The surface this nanobody covers is a short stretch of helix and the loops beside it, on a bacterial CdiA-CT RNase A domain-containing protein from Enterobacterales. All structures and outcomes here are computed predictions rather than laboratory measurements.

The target: MKIWGHAIRGHVGKINAQLLARFEADPKIRASSTFTDMKTADWAIGNGVAANQDKISAFMAGSDTRIILNYESSTNIGRVIYKGQTKSIDSNKVVIVIDKDPLMPNGYRIQTAYPR

The starting nanobody: EVQLQESGGGLVQAGGSLRLSCAASGSGFRIVRMGWYRQAPGKQREVVAVIWNTGTAAYVDSVKGRFTISRDNAKNTVYLQMNSLKPEDTAVYYCNVLIVSGGLNQEWGKGTLVTVSS

Modelled complex:
């Protein structure tokens, strides 16, 4: 399991009933999503980080403490239900949220990631 | 390419002090964080202290209040003042830098041995 496994667990391998339940648990959210499984999540996040190396490097040299990255896969990696809908839509798009973390080896951690 | 030169290790009695230094040289990179890791025999390398290019420092809990990290940006040199040393601080101490040089990378020094006797 990659070092981000705990941070993303709530967005992995969920069924539609679990996705819909999130809207009741947190009325503020506008979408509820899941990666297909942990293997797919690890692959998508790893590729997303690799594809965004220039942005990550600039972020690390700057003063911001959080950056939000986007990655579009060539294949579907999960599903999204939007608020007001009951059926999921396949997604090939990943959001990756990175926070600076002073003691981490690369100086940052994956705070969360999810399909969008 | 960056080159790192550590100094300041040695043998010291418990309760004593040492000051480690690490100078970074070379060109083609920007240093965003400097710091110290240590590795005791039979154990994994662990972070000790880091200092960011902003001057912000962070420490592992076991050294807080005893160790102080500082940086001289003009010399690209990081220092670790180690006070109230304990036998469990015995390790090889490695200088580490986080740099930007076309990507985000870590570079490591060769290490300097610190031995704390009881």
């Amino acid at each position: 399991m990659k070092i981000w496994g705990h941070a993303i667990r709530g967005h992995v391998g969920k069924i539609n009933a679990q996705l819909l339940a999130r809207f009741e648990a947190d009325p503020k959210i506008r979408a509820s999503s899941t990666f297909t499984d942990m293997k797919t999540a690890d692959w998508a996040i790893g590729n997303g980080v690799a594809a965004n190396q220039d942005k990550i490097s600039a972020f690390m040299a700057g003063s911001d403490t959080r950056i939000i990255l986007n990655y579009e896969s060539s294949t579907n990696i999960g599903r999204v239900i939007y608020k007001g809908q009951t059926k999921s839509i396949d997604s090939n798009k990943v959001v990756i949220v990175i926070d600076k973390d002073p003691l981490m080896p690369n100086g940052y951690r994956i705070q969360t990631a999810y399909p969008r | 390419e960056v080159q790192l030169q550590e100094s300041g290790g040695g043998l010291v009695q418990a309760g004593g002090s040492l000051r480690l230094s690490c100078a970074a040289s070379g060109s083609g990179f920007r240093i965003v964080r400097m710091g110290w890791y240590r590795q005791a025999p039979g154990k994994q390398r662990e972070v000790v202290a880091v200092i960011w290019n902003t001057g912000t420092a962070a420490y592992v809990d076991s050294v807080k209040g005893r160790f102080t990290i500082s940086r001289d940006n003009a010399k690209n040199t990081v220092y670790l003042q180690m006070n109230s040393l304990k036998p469990e601080d015995t390790a090889v101490y490695y200088c580490n830098v986080l740099i930007v040089s076309g990507g985000l990378n870590q570079e490591w020094g060769k290490g300097t041995l610190v031995t704390v006797s009881s």

Numbering is sequential along each chain, with no antibody scheme. The target's helix carries Ser57, Met60 and Ala61, and the neighboring loop runs from Pro102 to Gly107. Each trial modifies the baseline, the best design so far.

What does V50I/Y59M do? In the binder's CDR2, Val50 grazes target Pro102 and Leu103, and Tyr59 grazes Leu103. The calculation strongly disfavors the pair. No reliable binding arrangement emerges, and such faint original contacts do not explain why.

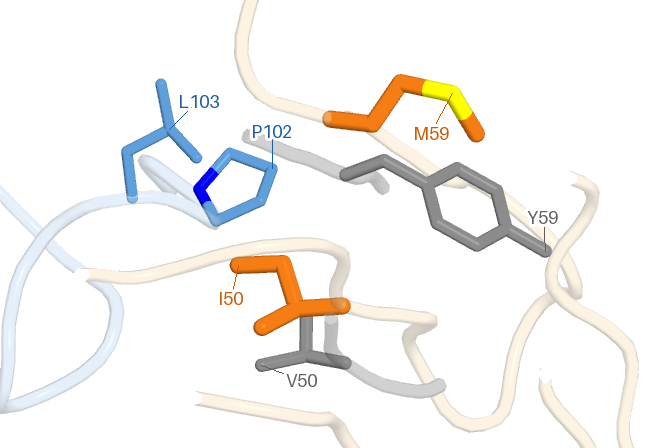
V50I/Y59M near target Pro102 and Leu103, with old side chains gray, new ones orange and target residues blue. Throughout, dashed lines are the polar contacts of just the one model drawn; the text follows the consensus of the predictions, so the two can differ.

What about V32D/Y59F? Binder Val32, in CDR1, rests against target Ala61, while Tyr59 skims Leu103. This is expected to hurt badly. The model cannot place the binder with confidence, possibly because aspartate brings a charge to a nonpolar contact.

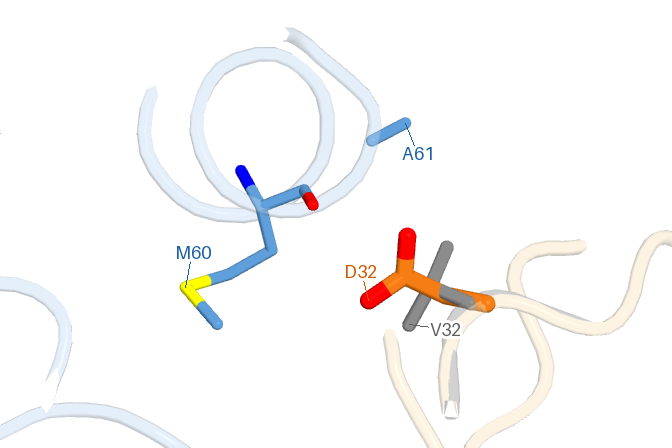
V32D near target Met60 and Ala61, overlaid on the earlier pose.

How does V50L/G102D fare? Binder Val50 brushes target Pro102 and Leu103, and Gly102 in CDR3 brushes target Asp54. The variant is heavily disfavored, with no dependable pose. Repulsion between the aspartates is one possibility, a poorly fitting leucine another.

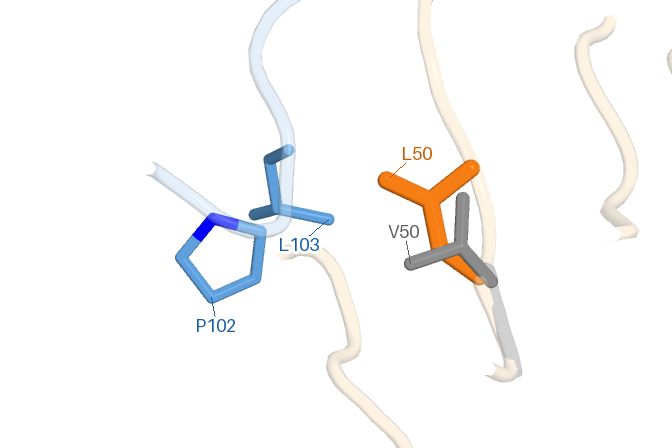
V50L near target Pro102 and Leu103, overlaid on the earlier pose.

What happens with I99V/Q106N in CDR3? Binder Ile99 has no lasting target contact, while Gln106 lies against target Pro105 and hydrogen-bonds to its backbone. The calculation favors the pair, which becomes the baseline. Binder Asn106 keeps that bond and adds one to the target's own Asn106. The shorter amide may be better positioned, though Val99, still without steady contact, could help indirectly.

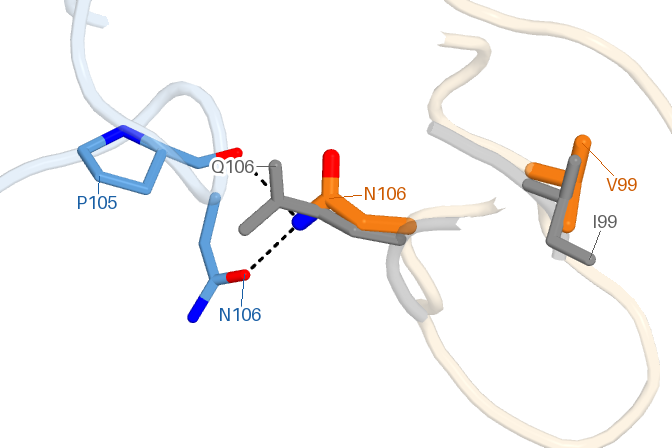
Q106N/I99V with target Pro105 and Asn106.

Where does V50L/N106H lead? Binder Val50 now leans on target Leu103, and binder Asn106 makes the bonds just described. The substitutions are expected to hurt greatly, and the pose becomes uncertain. Histidine may not reproduce the amide's geometry, but Leu50, present in an earlier setback, is also suspect.

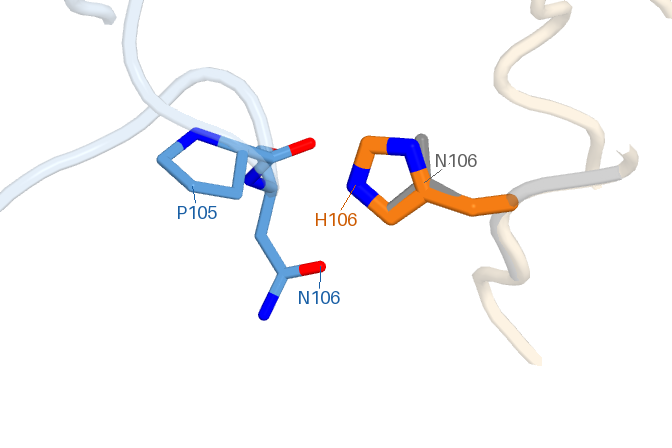
N106H near target Pro105 and Asn106, overlaid on the earlier pose.

What comes of W52L/A58G in CDR2? Binder Trp52 covers target Met60, Pro102 and Gly107, and Ala58 meets Leu103. The pair is expected to help and is carried forward. Leu52 sits against target Lys100 and Pro102, while Gly58 only skims the loop. Binder Arg33 and Val50 gain contact with Pro102, and Asn53 bonds to the target's Met60 backbone. Smaller side chains may let CDR2 settle closer, although binder Leu104 loses a backbone bond to target Ser57 and the link between the two Asn106 residues goes.

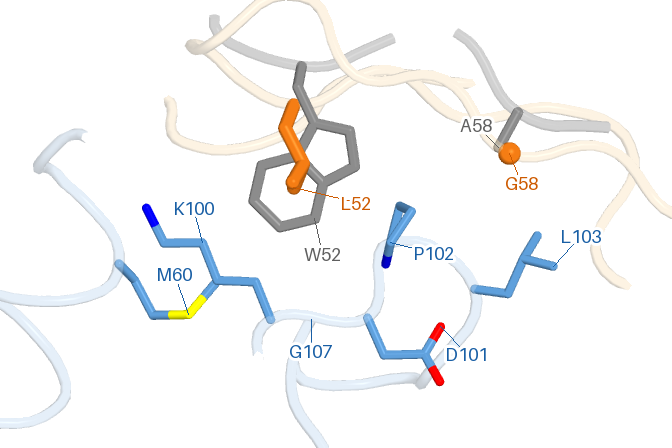
W52L/A58G with target Met60, Lys100, Pro102, Leu103 and Gly107.

What is the effect of L104V/N106L? Binder Leu104 nestles against target Met60 and Tyr108, and binder Asn106 bonds to the Pro105 backbone. The calculation comes out strongly against the pair and finds no convincing arrangement. Valine may be too short, and leucine's side chain cannot hydrogen-bond.

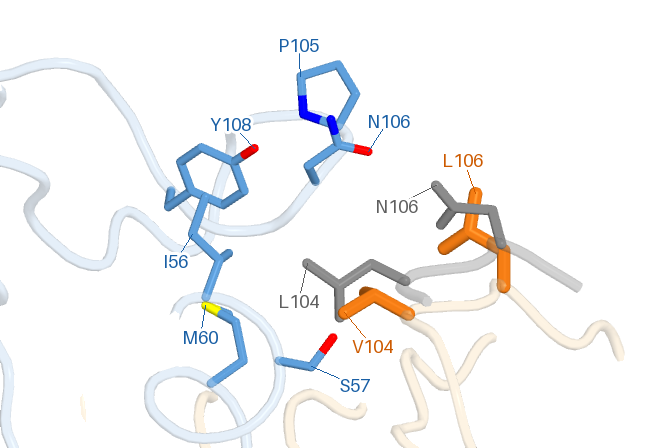
L104V/N106L with target Met60, Pro105, Asn106 and Tyr108.

And L104N/N106I? The same binder residues are replaced, with their contacts to target Met60, Tyr108 and Pro105. This too is strongly disfavored. Asn104 merely brushes target Asn106, and Ile106 brushes Pro105. The likely trouble is a polar group at a greasy patch and a hydrocarbon where a hydrogen bond was.

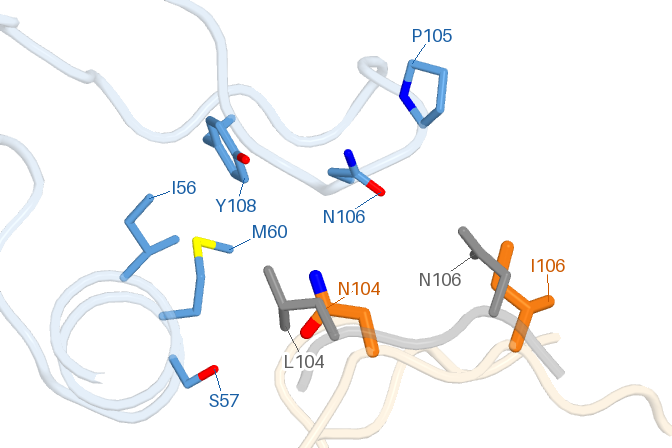
L104N/N106I with target Met60, Pro105, Asn106 and Tyr108.

How is V50D/L52M received? Binder Val50 lies against target Pro102 and Leu103, and Leu52 against Lys100 and Pro102. The pair is expected to hurt severely. No trustworthy pose remains, plausibly because burying aspartate against nonpolar residues is costly.

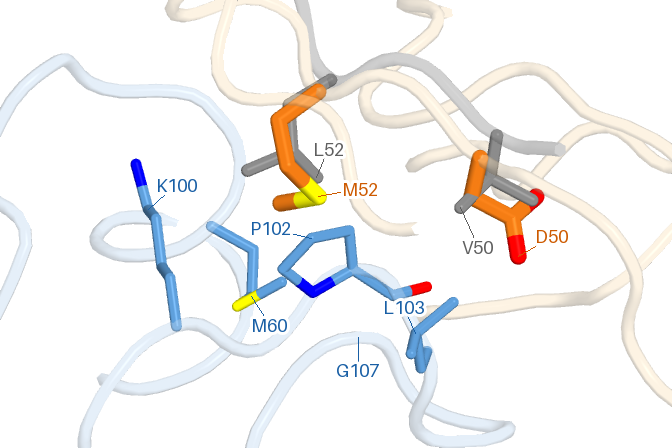
L52M/V50D with target Lys100, Pro102 and Leu103.

What does V100T/L104D bring? Binder Val100 contacts target Ser57, and Leu104 contacts Met60 and Tyr108. The calculation disfavors it by a wide margin. Thr100 has no steady partner, Asp104 only grazes target Asn106, and binder Asn106 loses its bond to Pro105. Added polarity seems to loosen CDR3, despite new contacts from binder Arg30 and Thr56.

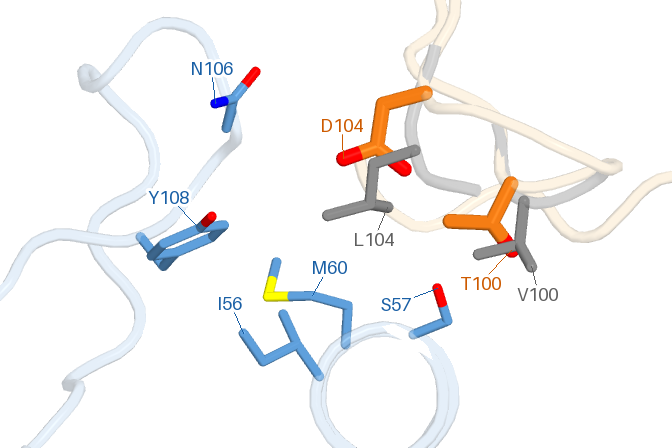
L104D/V100T with target Ser57, Met60, Asn106 and Tyr108.

How about R30S/L98Y? Binder Arg30 skims target Ala61, and Leu98 rests on target Asn106. The pair is expected to hurt. Tyr98 keeps that contact and adds a bond to the backbone there, and binder Thr54 and Thr56 gain contacts. However, the binder's Val32 leaves Ala61, its Leu104 leaves Tyr108, and its Asn106 releases Pro105. The larger ring may push the binder out of position.

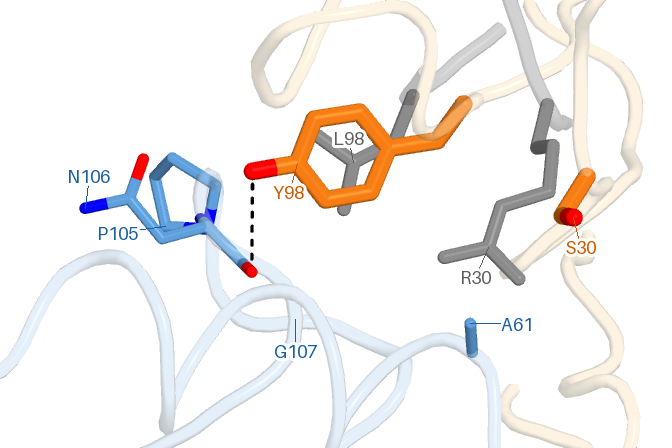
L98Y/R30S with target Ala61, Pro105, Asn106 and Gly107.

What follows from V50M/A57K? Binder Val50 touches target Pro102 and Leu103, while Ala57 just reaches Pro102. The calculation favors this pair, making it the baseline. Met50 keeps the same partners, Lys57 stays peripheral, and binder Thr54 gains contact with target Ser63. Flexible, unbranched methionine may fit where isoleucine and leucine do not, though lysine's share is unknown.

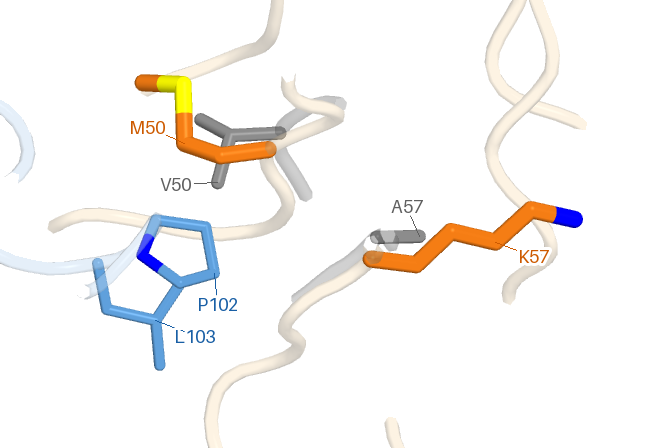
V50M/A57K with target Pro102 and Leu103.

What does R30V/Y59E do? Binder Arg30 and Tyr59 lightly brush target Ala61 and Leu103, respectively. The prediction is essentially unchanged, and the baseline stays. The new residues touch just as lightly, suggesting tolerant positions at the rim.

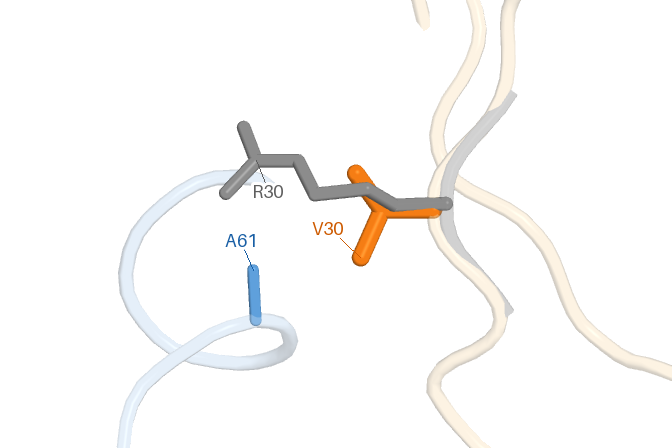
R30V near target Ala61.

What happens with R33E/N53Q? Binder Arg33 hydrogen-bonds to the backbone of target Pro102, Met104 and Pro105, and Asn53 now bonds to that of Met60 and Ala61. The variant is sharply disfavored and cannot be placed reliably. Glutamate cannot donate hydrogen bonds to backbone carbonyls as arginine can, and glutamine may overreach.

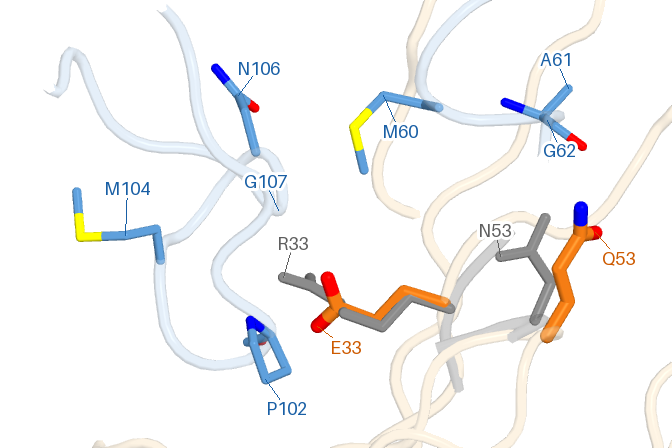
R33E/N53Q near target Met60, Ala61, Pro102 and Met104, overlaid on the earlier pose.

Where does T54I/G58W land? Binder Thr54 meets target Ser63, and Gly58 skims Pro102 and Leu103. It is expected to hurt a great deal. Ile54 keeps its partner, Trp58 presses on both loop residues and binder Thr56 reaches Pro102, but Met50 loses Leu103. Tryptophan may be crowding out the methionine.

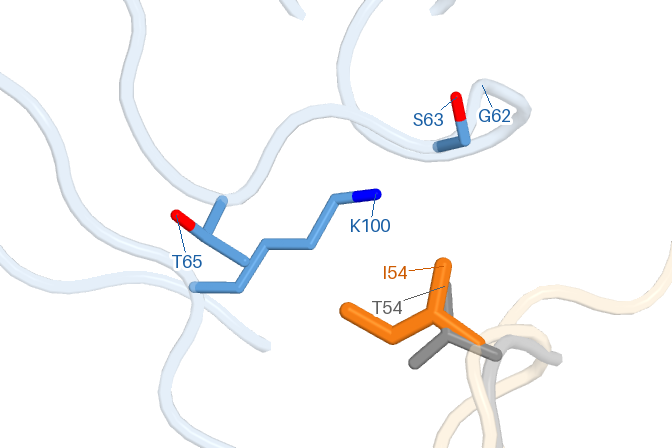
T54I near target Gly62, Ser63, Thr65 and Lys100.

What comes of L52F/G103R? Binder Leu52 lies against target Lys100 and Pro102, and Gly103 grazes Ser57. The calculation has no clear preference, so the baseline stands. Arg103 remains marginal. Phe52 additionally reaches target Met60, Asp101 and Gly107, but binder Asn53 loses its bonds to the target backbone, so the effects may cancel.

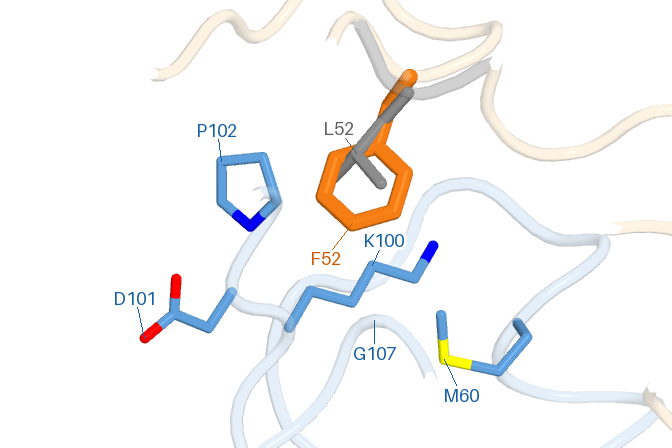
L52F with target Met60, Lys100, Asp101, Pro102 and Gly107.

How does T56F/L104F fare? Binder Thr56 brushes target Pro102, and Leu104 sits against Met60 and Tyr108. The pair is disfavored. Phe56 makes fuller contact with Pro102, while Phe104 trades Tyr108 for target Ile56 and Ser57, keeping Met60. Binder Val100 loses Ser57, perhaps displaced by that ring.

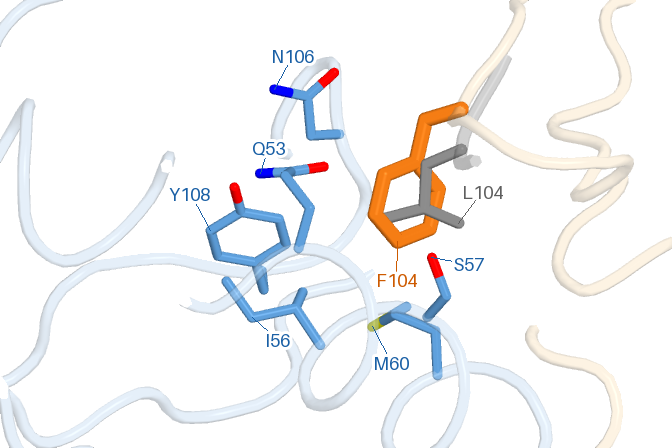
L104F with target Ile56, Ser57, Met60 and Tyr108.

The best design overall combines V50M/W52L/A57K/A58G/I99V/Q106N. The calculation strongly favors it over the start and predicts its interface with confidence.

The final nanobody: EVQLQESGGGLVQAGGSLRLSCAASGSGFRIVRMGWYRQAPGKQREVVAMILNTGTKGYVDSVKGRFTISRDNAKNTVYLQMNSLKPEDTAVYYCNVLVVSGGLNNEWGKGTLVTVSS

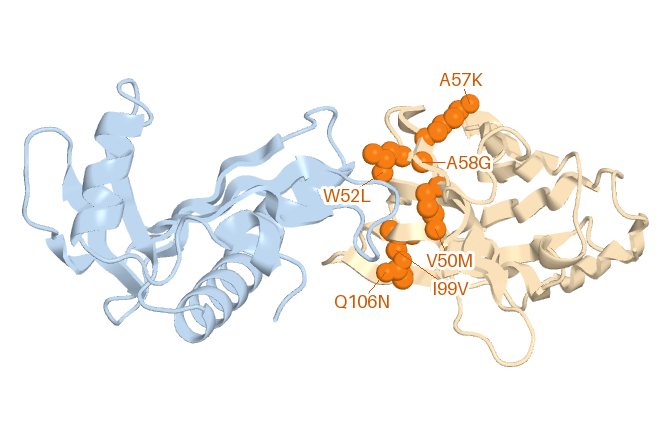
The final complex, with the target pale blue, the binder pale orange and side chains that differ from the start as orange spheres.

What does this target want? Because substitutions come in pairs, each position's preference is an inference. The predictions favor hydrogen-bond donors facing the target's exposed backbone: binder Arg33 at the Pro102 loop, Asn53 at Met60 and Ala61, and a short amide at binder position 106 for Pro105.

Around these, they favor moderately sized nonpolar side chains. Binder Val47, Met50 and Leu52 cover target Pro102 and Leu103, with Gly58 leaving room. Binder Val32 and Val100 meet the helix, Leu98 meets target Asn106, and Leu104 spans target Met60 and Tyr108. Binder positions 30, 59 and 103 appear more forgiving.

The predictions argue against acidic residues at binder positions 32, 33, 50 and 104, branched replacements at 50, hydrocarbons at 106, and large rings at 58, 98 or 104. They favor an added contact only when it does not cost too much of the surrounding fit.